How does an antibody grip a surface where hydrophobic side chains sit among charges of both signs? This site on a GIY-YIG domain-containing protein from Pseudomonadaceae mixes phenylalanine and leucines with glutamates, arginines and a lysine, largely on loops and helices. A binder has to cover the greasy parts while replacing the water it strips from polar groups. All structures and outcomes here are computed rather than measured, with each effect taken from a comparison of predicted complexes.

The target: MTGEVGFCDWRPWSERTELAGKNLPGVYVIARSKKKPDNYRINNDFIIYIGETTGQTLADRLRQFNTSAFSERPGHSGGNTFRLILLETTPLEHIWVSACPVDMGQPYTTAYIKHLERKLLWEYVCTWGRYPDCNRS

The starting antibody Fv: VH: EVQLVQSGAEVKKPGESLKISCKGSGYTSTEYIIGWVRQMPGKGLEWMGIIYMDAGDTRYSPSFQGQVTISADKSITTAYLQWSSLKASDTAMYYCARRAITTSEYFAHWGQGTLVTVSS VL: DIVMTQTPLSSPVTLGQPASISCRSSQSLDASSGFTALYWLQQRPGQPPRLLIYEASDRASGVPDRFSGSGAGTDFTLKISRVEAEDVGVYYCMQIRQRPYTFGGGTKVEIK

Predicted complex (target, then binder):
Amino acid sequence: MTGEVGFCDWRPWSERTELAGKNLPGVYVIARSKKKPDNYRINNDFIIYIGETTGQTLADRLRQFNTSAFSERPGHSGGNTFRLILLETTPLEHIWVSACPVDMGQPYTTAYIKHLERKLLWEYVCTWGRYPDCNRS
Amino acid sequence: EVQLVQSGAEVKKPGESLKISCKGSGYTSTEYIIGWVRQMPGKGLEWMGIIYMDAGDTRYSPSFQGQVTISADKSITTAYLQWSSLKASDTAMYYCARRAITTSEYFAHWGQGTLVTVSS
Amino acid sequence: DIVMTQTPLSSPVTLGQPASISCRSSQSLDASSGFTALYWLQQRPGQPPRLLIYEASDRASGVPDRFSGSGAGTDFTLKISRVEAEDVGVYYCMQIRQRPYTFGGGTKVEIK
């Protein structure tokens, strides 16, 4: 959600490798919406994936999601799930991404990324009673 | 300009095999879906199934599962619809339609149709 | 399977007058995040189907603005504000909300 500290404004999926801080690790949120999403936490079920990367850049990890979503390359579990359950009703023009790059020095970067990703998943589960469609856990 | 060109009309006898094609042009990406639609003479449209061209995954309508095979050769942007043993009830017009994955304007491009006639 | 019911079956219309076609689905065609899985196709005599309306209300590229779609949930309407001779043909609604994809039975628009 763009209203949280450190997350960028929602960008179209086509811009996924041009995000601010794209060359840093971090946390990212993927949404499905015909229009640009507003507040991801509470108004509708637009969030389809909450993910993180600690060892790769956000740009590289988002590229992996895209490849798994649209090909037979099983490099990203969230992308693989997208391909199996959402691809038919979700054109790329309805996909949005917001990322929170993290650069706090190790071990703070990794620790914070893992904390933030789990916190967002917890909040989503509390709101909707389930994980996002493309998160297994 | 995106175009889908289907193979020509076919006249067959019951029990014969047949493979018809749908060749695309005007695009280079393999990230798209080709669907097959049957129209029996004087009847409406029936969805038969789809193929995800890049991944090769197929999804069939239950009415056509096991009755036809959908396949593709993405290196030549071509999808196929195939019967191992035709029946007279397979007499129909068969259309292919393309859906790019980038837009919700699904099935914006259609082939011209392939008339298949199966009679003894 | 989602059943798609179109009415009327035939719509004879005076040239220049409006036409209205109804499509009802047995289940909601609304997907999350605002996607409405309802599509309208036109099939002119002797031609393949042509996409007119996607997502219930958005006109496909090259479709004149006399065609408009509306509706949500289970009830949808295609309107032609001023029927022209080239609009003769059969109109189908189609859902892609879930497999198998299904079509309405068609509505024949003709000039009387």

Antibody residues are labelled heavy or light and numbered sequentially along each chain; all others belong to the target. Each candidate is built from the reference, the best design so far, and compared with it.

The first candidate, heavy Ile101→Pro in CDR-H3, underperforms the start in silico. The isoleucine rests against Phe70 and Leu92 and shares a backbone hydrogen bond with Leu92. Proline has no backbone NH and restricts the loop, which may disrupt this arrangement, but the variant has no reliable pose to confirm it.

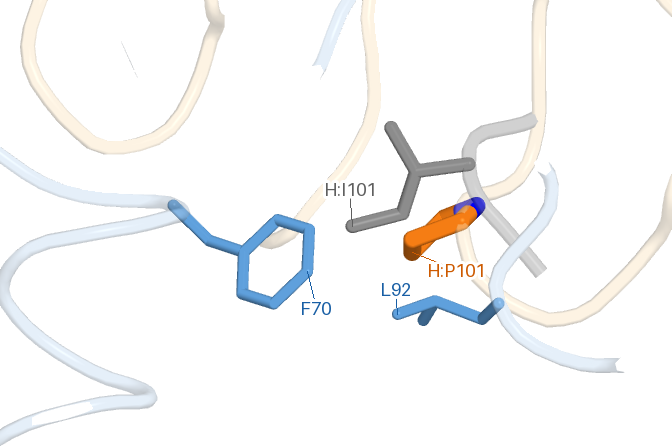
Heavy Ile101→Pro, with the old side chain in gray, the new one in orange, and target Phe70 and Leu92 in blue. Dashes in these pictures mark polar contacts in a single prediction; only those that persist from model to model count as bonds in the text.

Heavy Ala55→Phe in CDR-H2 also underperforms. Alanine's methyl group sits against Ser71, where a benzyl group may not fit. The new complex is too uncertain to inspect.

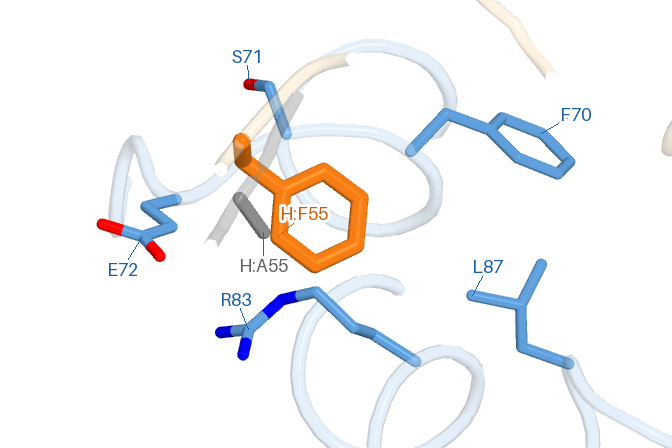
Heavy Ala55→Phe near target Phe70, Ser71, Glu72 and Arg83.

With heavy Arg59→Tyr, in the same loop, the candidate underperforms. The arginine only grazes Arg83, Leu84 and Glu88, and the variant cannot be placed with confidence, so contacts offer little explanation.

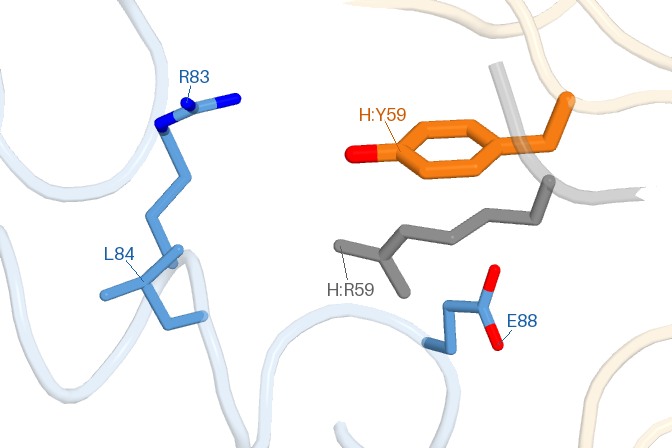
Heavy Arg59→Tyr beside target Arg83, Leu84 and Glu88.

In CDR-H1, heavy Glu31→Val underperforms the reference. The glutamate has no consistent target partner and the variant has no dependable pose, leaving the cause open.

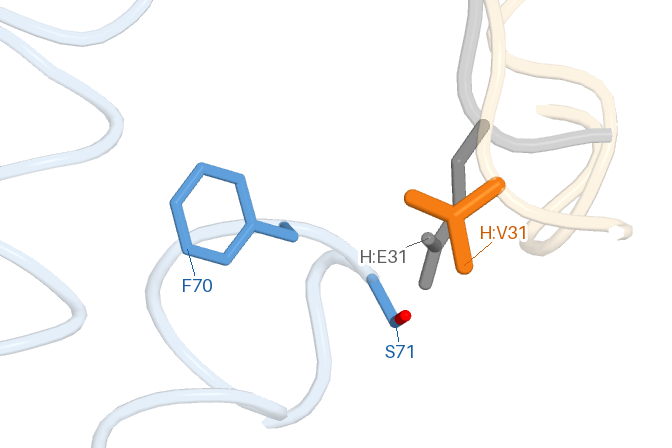
Heavy Glu31→Val with target Phe70 and Ser71.

Heavy Arg59→Thr underperforms too. It trades a long cation at the fringe of the interface for a short, neutral side chain. The resulting pose is uncertain, and arginine's faint contacts do not explain the loss.

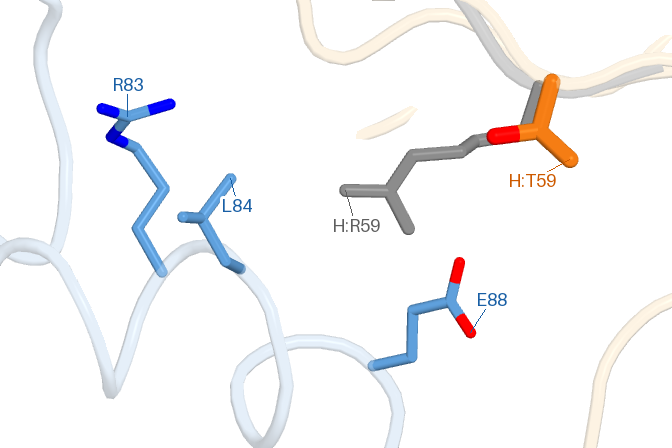
Heavy Arg59→Thr laid onto the earlier pose, near target Arg83, Leu84 and Glu88.

The substitution heavy Ile101→Phe underperforms in silico. Phenylalanine is hydrophobic like isoleucine, but its broad ring may fit poorly against Phe70 and Leu92. No trustworthy pose emerges.

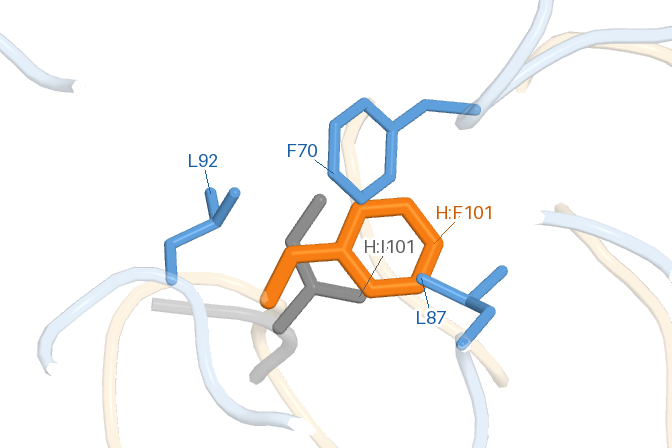
Heavy Ile101→Phe among target Phe70, Leu87 and Leu92.

Heavy Ile101→Val likewise underperforms, again without a clear pose. Valine keeps the branching but is one carbon shorter. Together with proline and phenylalanine, it suggests that the Phe70 and Leu92 patch needs isoleucine's particular reach and shape.

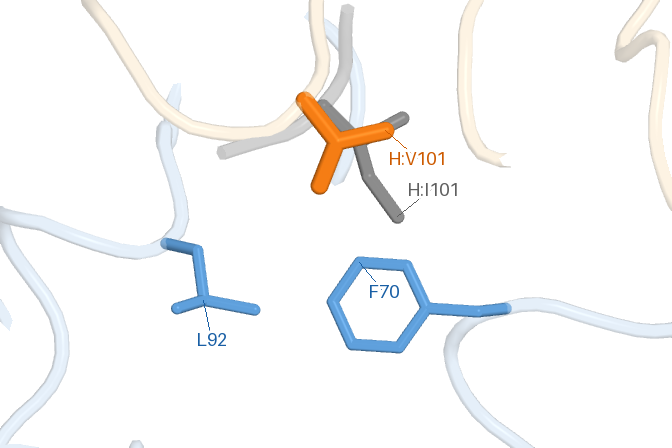
Heavy Ile101→Val beside target Phe70 and Leu92.

The pair heavy Ile33→Tyr/light Ser32→Pro outperforms the start by a wide margin and becomes the reference. In CDR-H1, the isoleucine has no steady contact, whereas tyrosine reaches the backbone of Phe70 with a hydrogen bond. In CDR-L1, proline replaces serine's hydrogen bond to Arg32 with packing against that residue. Heavy Tyr52 also moves its packing from Leu87 to Phe70. Engaging the Phe70 region more fully may help, but neither substitution can be credited alone.

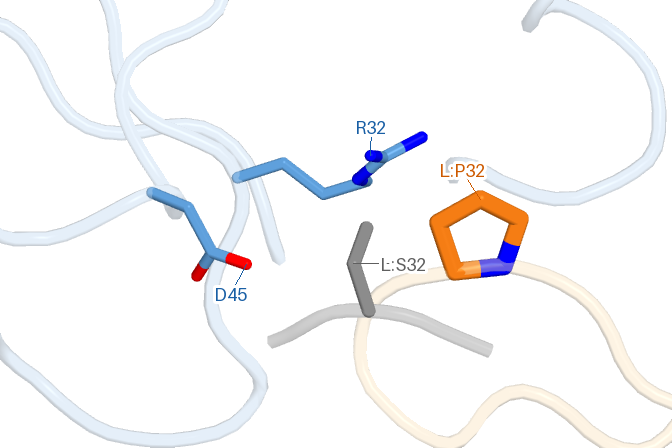
Light Ser32→Pro with target Arg32 and Asp45.

Heavy Asp57→Tyr in CDR-H2 underperforms this new reference. Although the aspartate lies close to the like charge of Glu72, it touches both Ser71 and Glu72 and hydrogen-bonds to the latter's backbone. Tyrosine keeps only the Glu72 packing, while heavy Ile101 loses Phe70 and light Pro32 loses Arg32. These losses seem to outweigh any relief from repulsion.

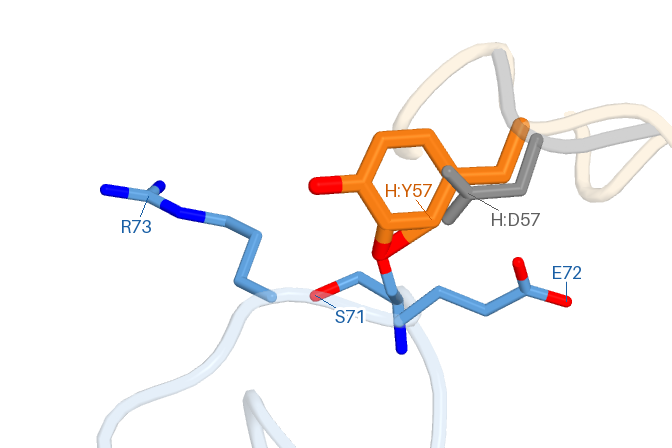
Heavy Asp57→Tyr near target Ser71, Glu72 and Arg73.

A candidate carrying light Phe35→Thr/light Arg99→Asn underperforms. In CDR-L1, the ring lying against Thr89 and Pro91 gives way to a hydrogen bond with the Thr89 backbone. In CDR-L3, neutral asparagine drops arginine's salt bridge to Glu88. Heavy Arg59 picks up a bridge to Glu88, apparently without making up the difference. Either substitution could be responsible.

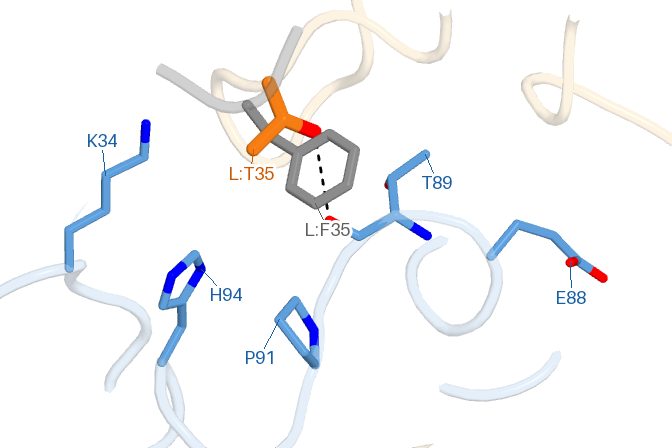
Light Phe35→Thr with target Lys34, Glu88, Thr89, Pro91 and His94.

Heavy Tyr52→Trp in CDR-H2 underperforms badly. Tyrosine contacts both Phe70 and Ser71, but tryptophan retains only Phe70, and heavy Tyr106 loses its hydrogen bond to the Glu88 backbone. The larger indole may sit awkwardly here, though these modest changes do not fully explain so large a drop.

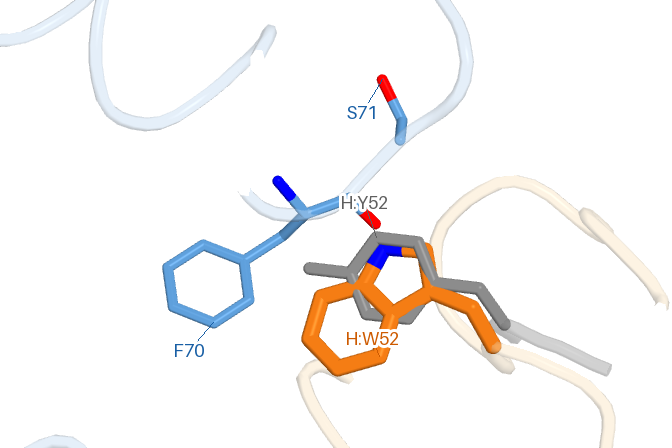
Heavy Tyr52→Trp beside target Phe70 and Ser71.

Light Ser33→Gly in CDR-L1 outperforms the reference and is carried forward. Serine engages Arg32 through packing and hydrogen bonds; glycine instead pairs its backbone with that of Lys34. The pose shifts, bringing heavy Tyr33 against Leu87 and Glu88, with a hydrogen bond to the Glu88 backbone, and separating heavy Asp57 from Glu72. Glycine's backbone freedom plausibly lets the whole antibody settle differently.

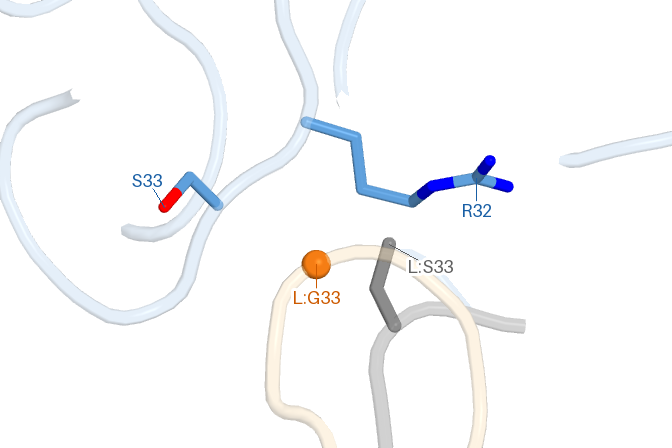
Light Ser33→Gly with the target's Arg32 and Ser33.

At the same position, light Gly33→Glu underperforms. Glutamate keeps the backbone bond to Lys34, contacts the target's Arg32 and Ser33, and forms a salt bridge with Arg32. However, light Pro32 loses its hold on Arg32, and light Glu55 ends up near the like charge of Glu93. The added bridge may not repay those costs and the loss of flexibility.

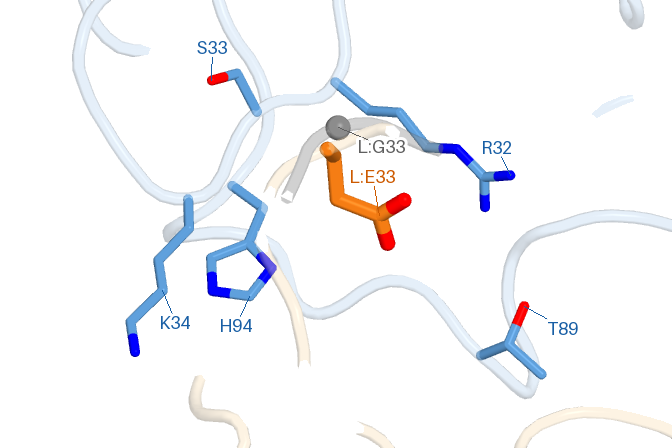
Light Gly33→Glu near the target's Arg32, Ser33 and Lys34.

The combination heavy Asp54→Glu/light Pro32→Glu underperforms in silico. Lengthening the CDR-H2 acid loses its contact with Ser71. Light Glu32 bridges to Arg32 but also approaches Asp133, so attraction comes with repulsion. The pose shifts, taking heavy Tyr33 off Leu87 and Glu88 and back to Phe70. The effects of the two substitutions cannot be separated.

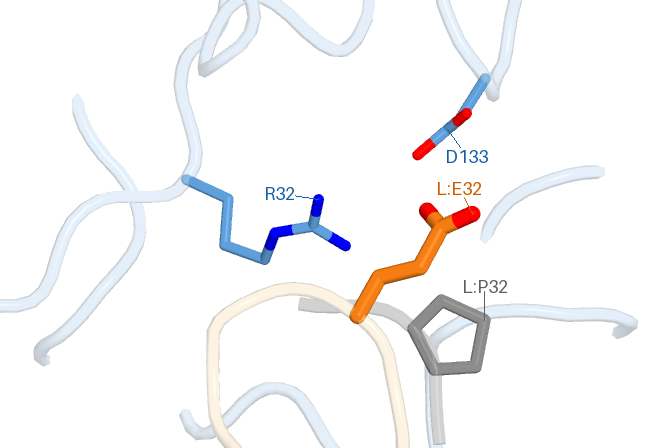
Light Pro32→Glu with target Arg32 and Asp133, the old binder laid onto the new pose.

With heavy Tyr52→Ile/light Tyr101→His, the candidate underperforms by a large margin. In the reference, heavy Tyr52 lies against Phe70, Arg83 and Leu87 and hydrogen-bonds to the Phe70 backbone. Isoleucine, with neither ring nor hydroxyl, keeps only Leu87. In CDR-L3, histidine preserves tyrosine's hydrogen bond to Glu88 but not its packing. CDR-H3 also loses hydrogen bonds to the Leu87 and Glu93 backbones. Thinner packing at either position could contribute.

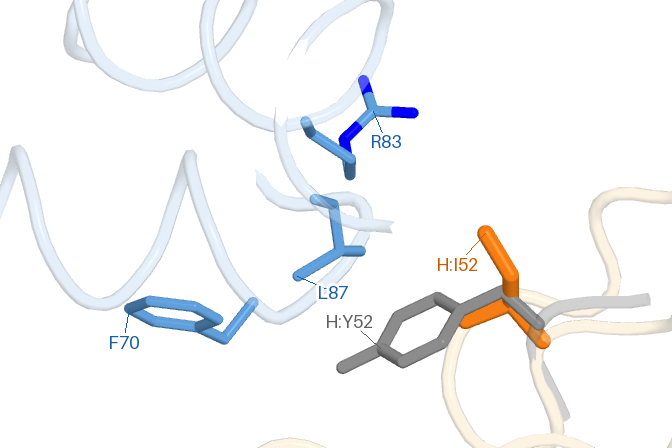
Heavy Tyr52→Ile among target Phe70, Arg83 and Leu87.

Heavy Arg59→Thr, now tested on the current reference, performs about level with it and is not kept. Arginine's hydrogen bond to the Leu84 backbone disappears and the pose shifts. Heavy Tyr33 and heavy Tyr52 lose hydrogen bonds, while heavy Glu31 gains one to Asn66 and heavy Asp57 gains one to the Glu72 backbone. These trades may cancel. Since the same substitution hurts the starting design, its cost appears to depend on the surrounding sequence.

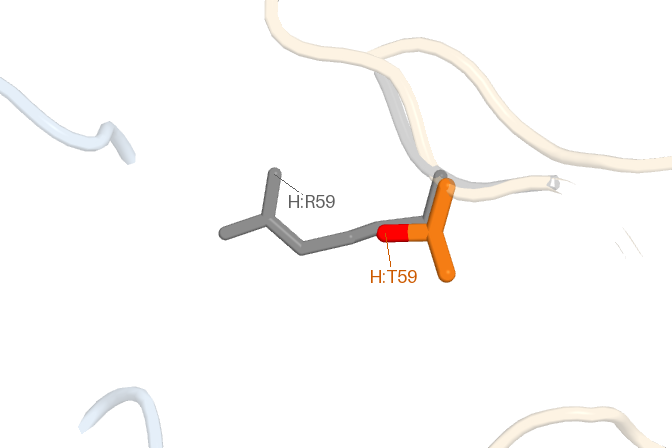
Heavy Arg59→Thr, with the old binder laid onto the new pose and no target residue close enough to draw.

In CDR-H3, heavy Tyr106→Phe outperforms the reference and replaces it. Tyrosine contacts Thr89 and hydrogen-bonds to the Thr90 backbone, whereas phenylalanine merely brushes Glu88. The gains lie elsewhere: heavy Ser104 hydrogen-bonds to His94, light Phe35 settles against His94, and light Ile96 meets Thr89. Some CDR-H3 contacts with Leu87 and Glu93 are lost. Removing the hydroxyl may let neighbors fit better, though the contacts alone do not settle why.

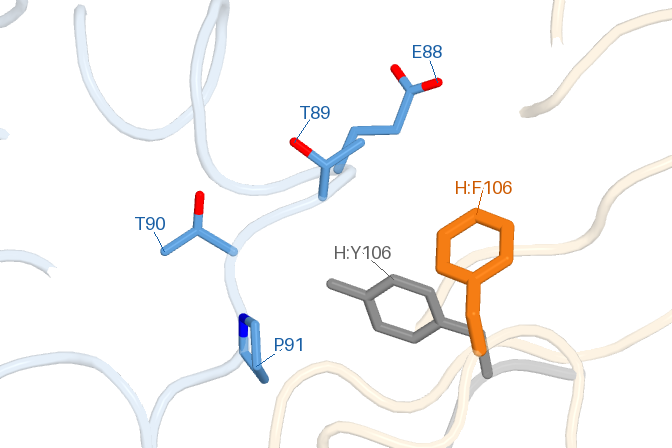
Heavy Tyr106→Phe near target Glu88, Thr89, Thr90 and Pro91.

That candidate is the best overall. It carries heavy Ile33→Tyr/heavy Tyr106→Phe/light Ser32→Pro/light Ser33→Gly, far outperforms the start in silico, and has a confidently predicted interface.

Its sequence: VH: EVQLVQSGAEVKKPGESLKISCKGSGYTSTEYYIGWVRQMPGKGLEWMGIIYMDAGDTRYSPSFQGQVTISADKSITTAYLQWSSLKASDTAMYYCARRAITTSEFFAHWGQGTLVTVSS VL: DIVMTQTPLSSPVTLGQPASISCRSSQSLDAPGGFTALYWLQQRPGQPPRLLIYEASDRASGVPDRFSGSGAGTDFTLKISRVEAEDVGVYYCMQIRQRPYTFGGGTKVEIK

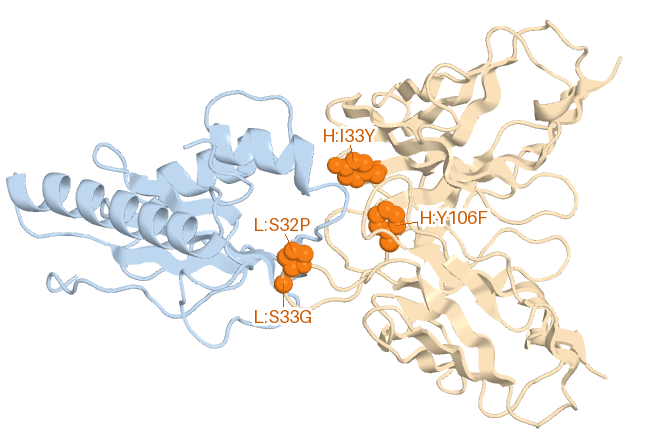
The whole final complex, with the target in pale blue, the binder in pale orange, and side chains that differ from the start as orange spheres.

For this target, the predictions favor a closely fitted cover over Phe70, Leu87 and Leu92. That means isoleucine at heavy 101, with its backbone bonded to Leu92, and tyrosine at heavy 52, supplying both a ring and a hydrogen bond. Tyrosine at heavy 33, tested only alongside light Pro32, extends the cover toward Glu88, and heavy 55 does better as alanine than as phenylalanine.

Around that core, the favored design gives the polar groups partners. Light Arg99 and light Tyr101 hold the Glu88 side chain while heavy Arg99 bonds to its backbone. Heavy Asp57 pairs with Arg83, light Glu55 and light Asp58 pair with Lys34, and heavy Ser104 bonds to Glu93 and His94. In CDR-L1, the preferred arrangement is proline at light 32, glycine at light 33 and an aromatic ring at light 35. Heavy 106 does better with a ring that lacks the hydroxyl.

The predictions argue against resizing heavy 101 or heavy 52, putting bulky aromatics at heavy 55 or heavy 57, and adding glutamates to CDR-L1 to reach Arg32. Both candidates that form that salt bridge also bring like charges together and lose packing, so a new contact has to be weighed against what it changes across the interface.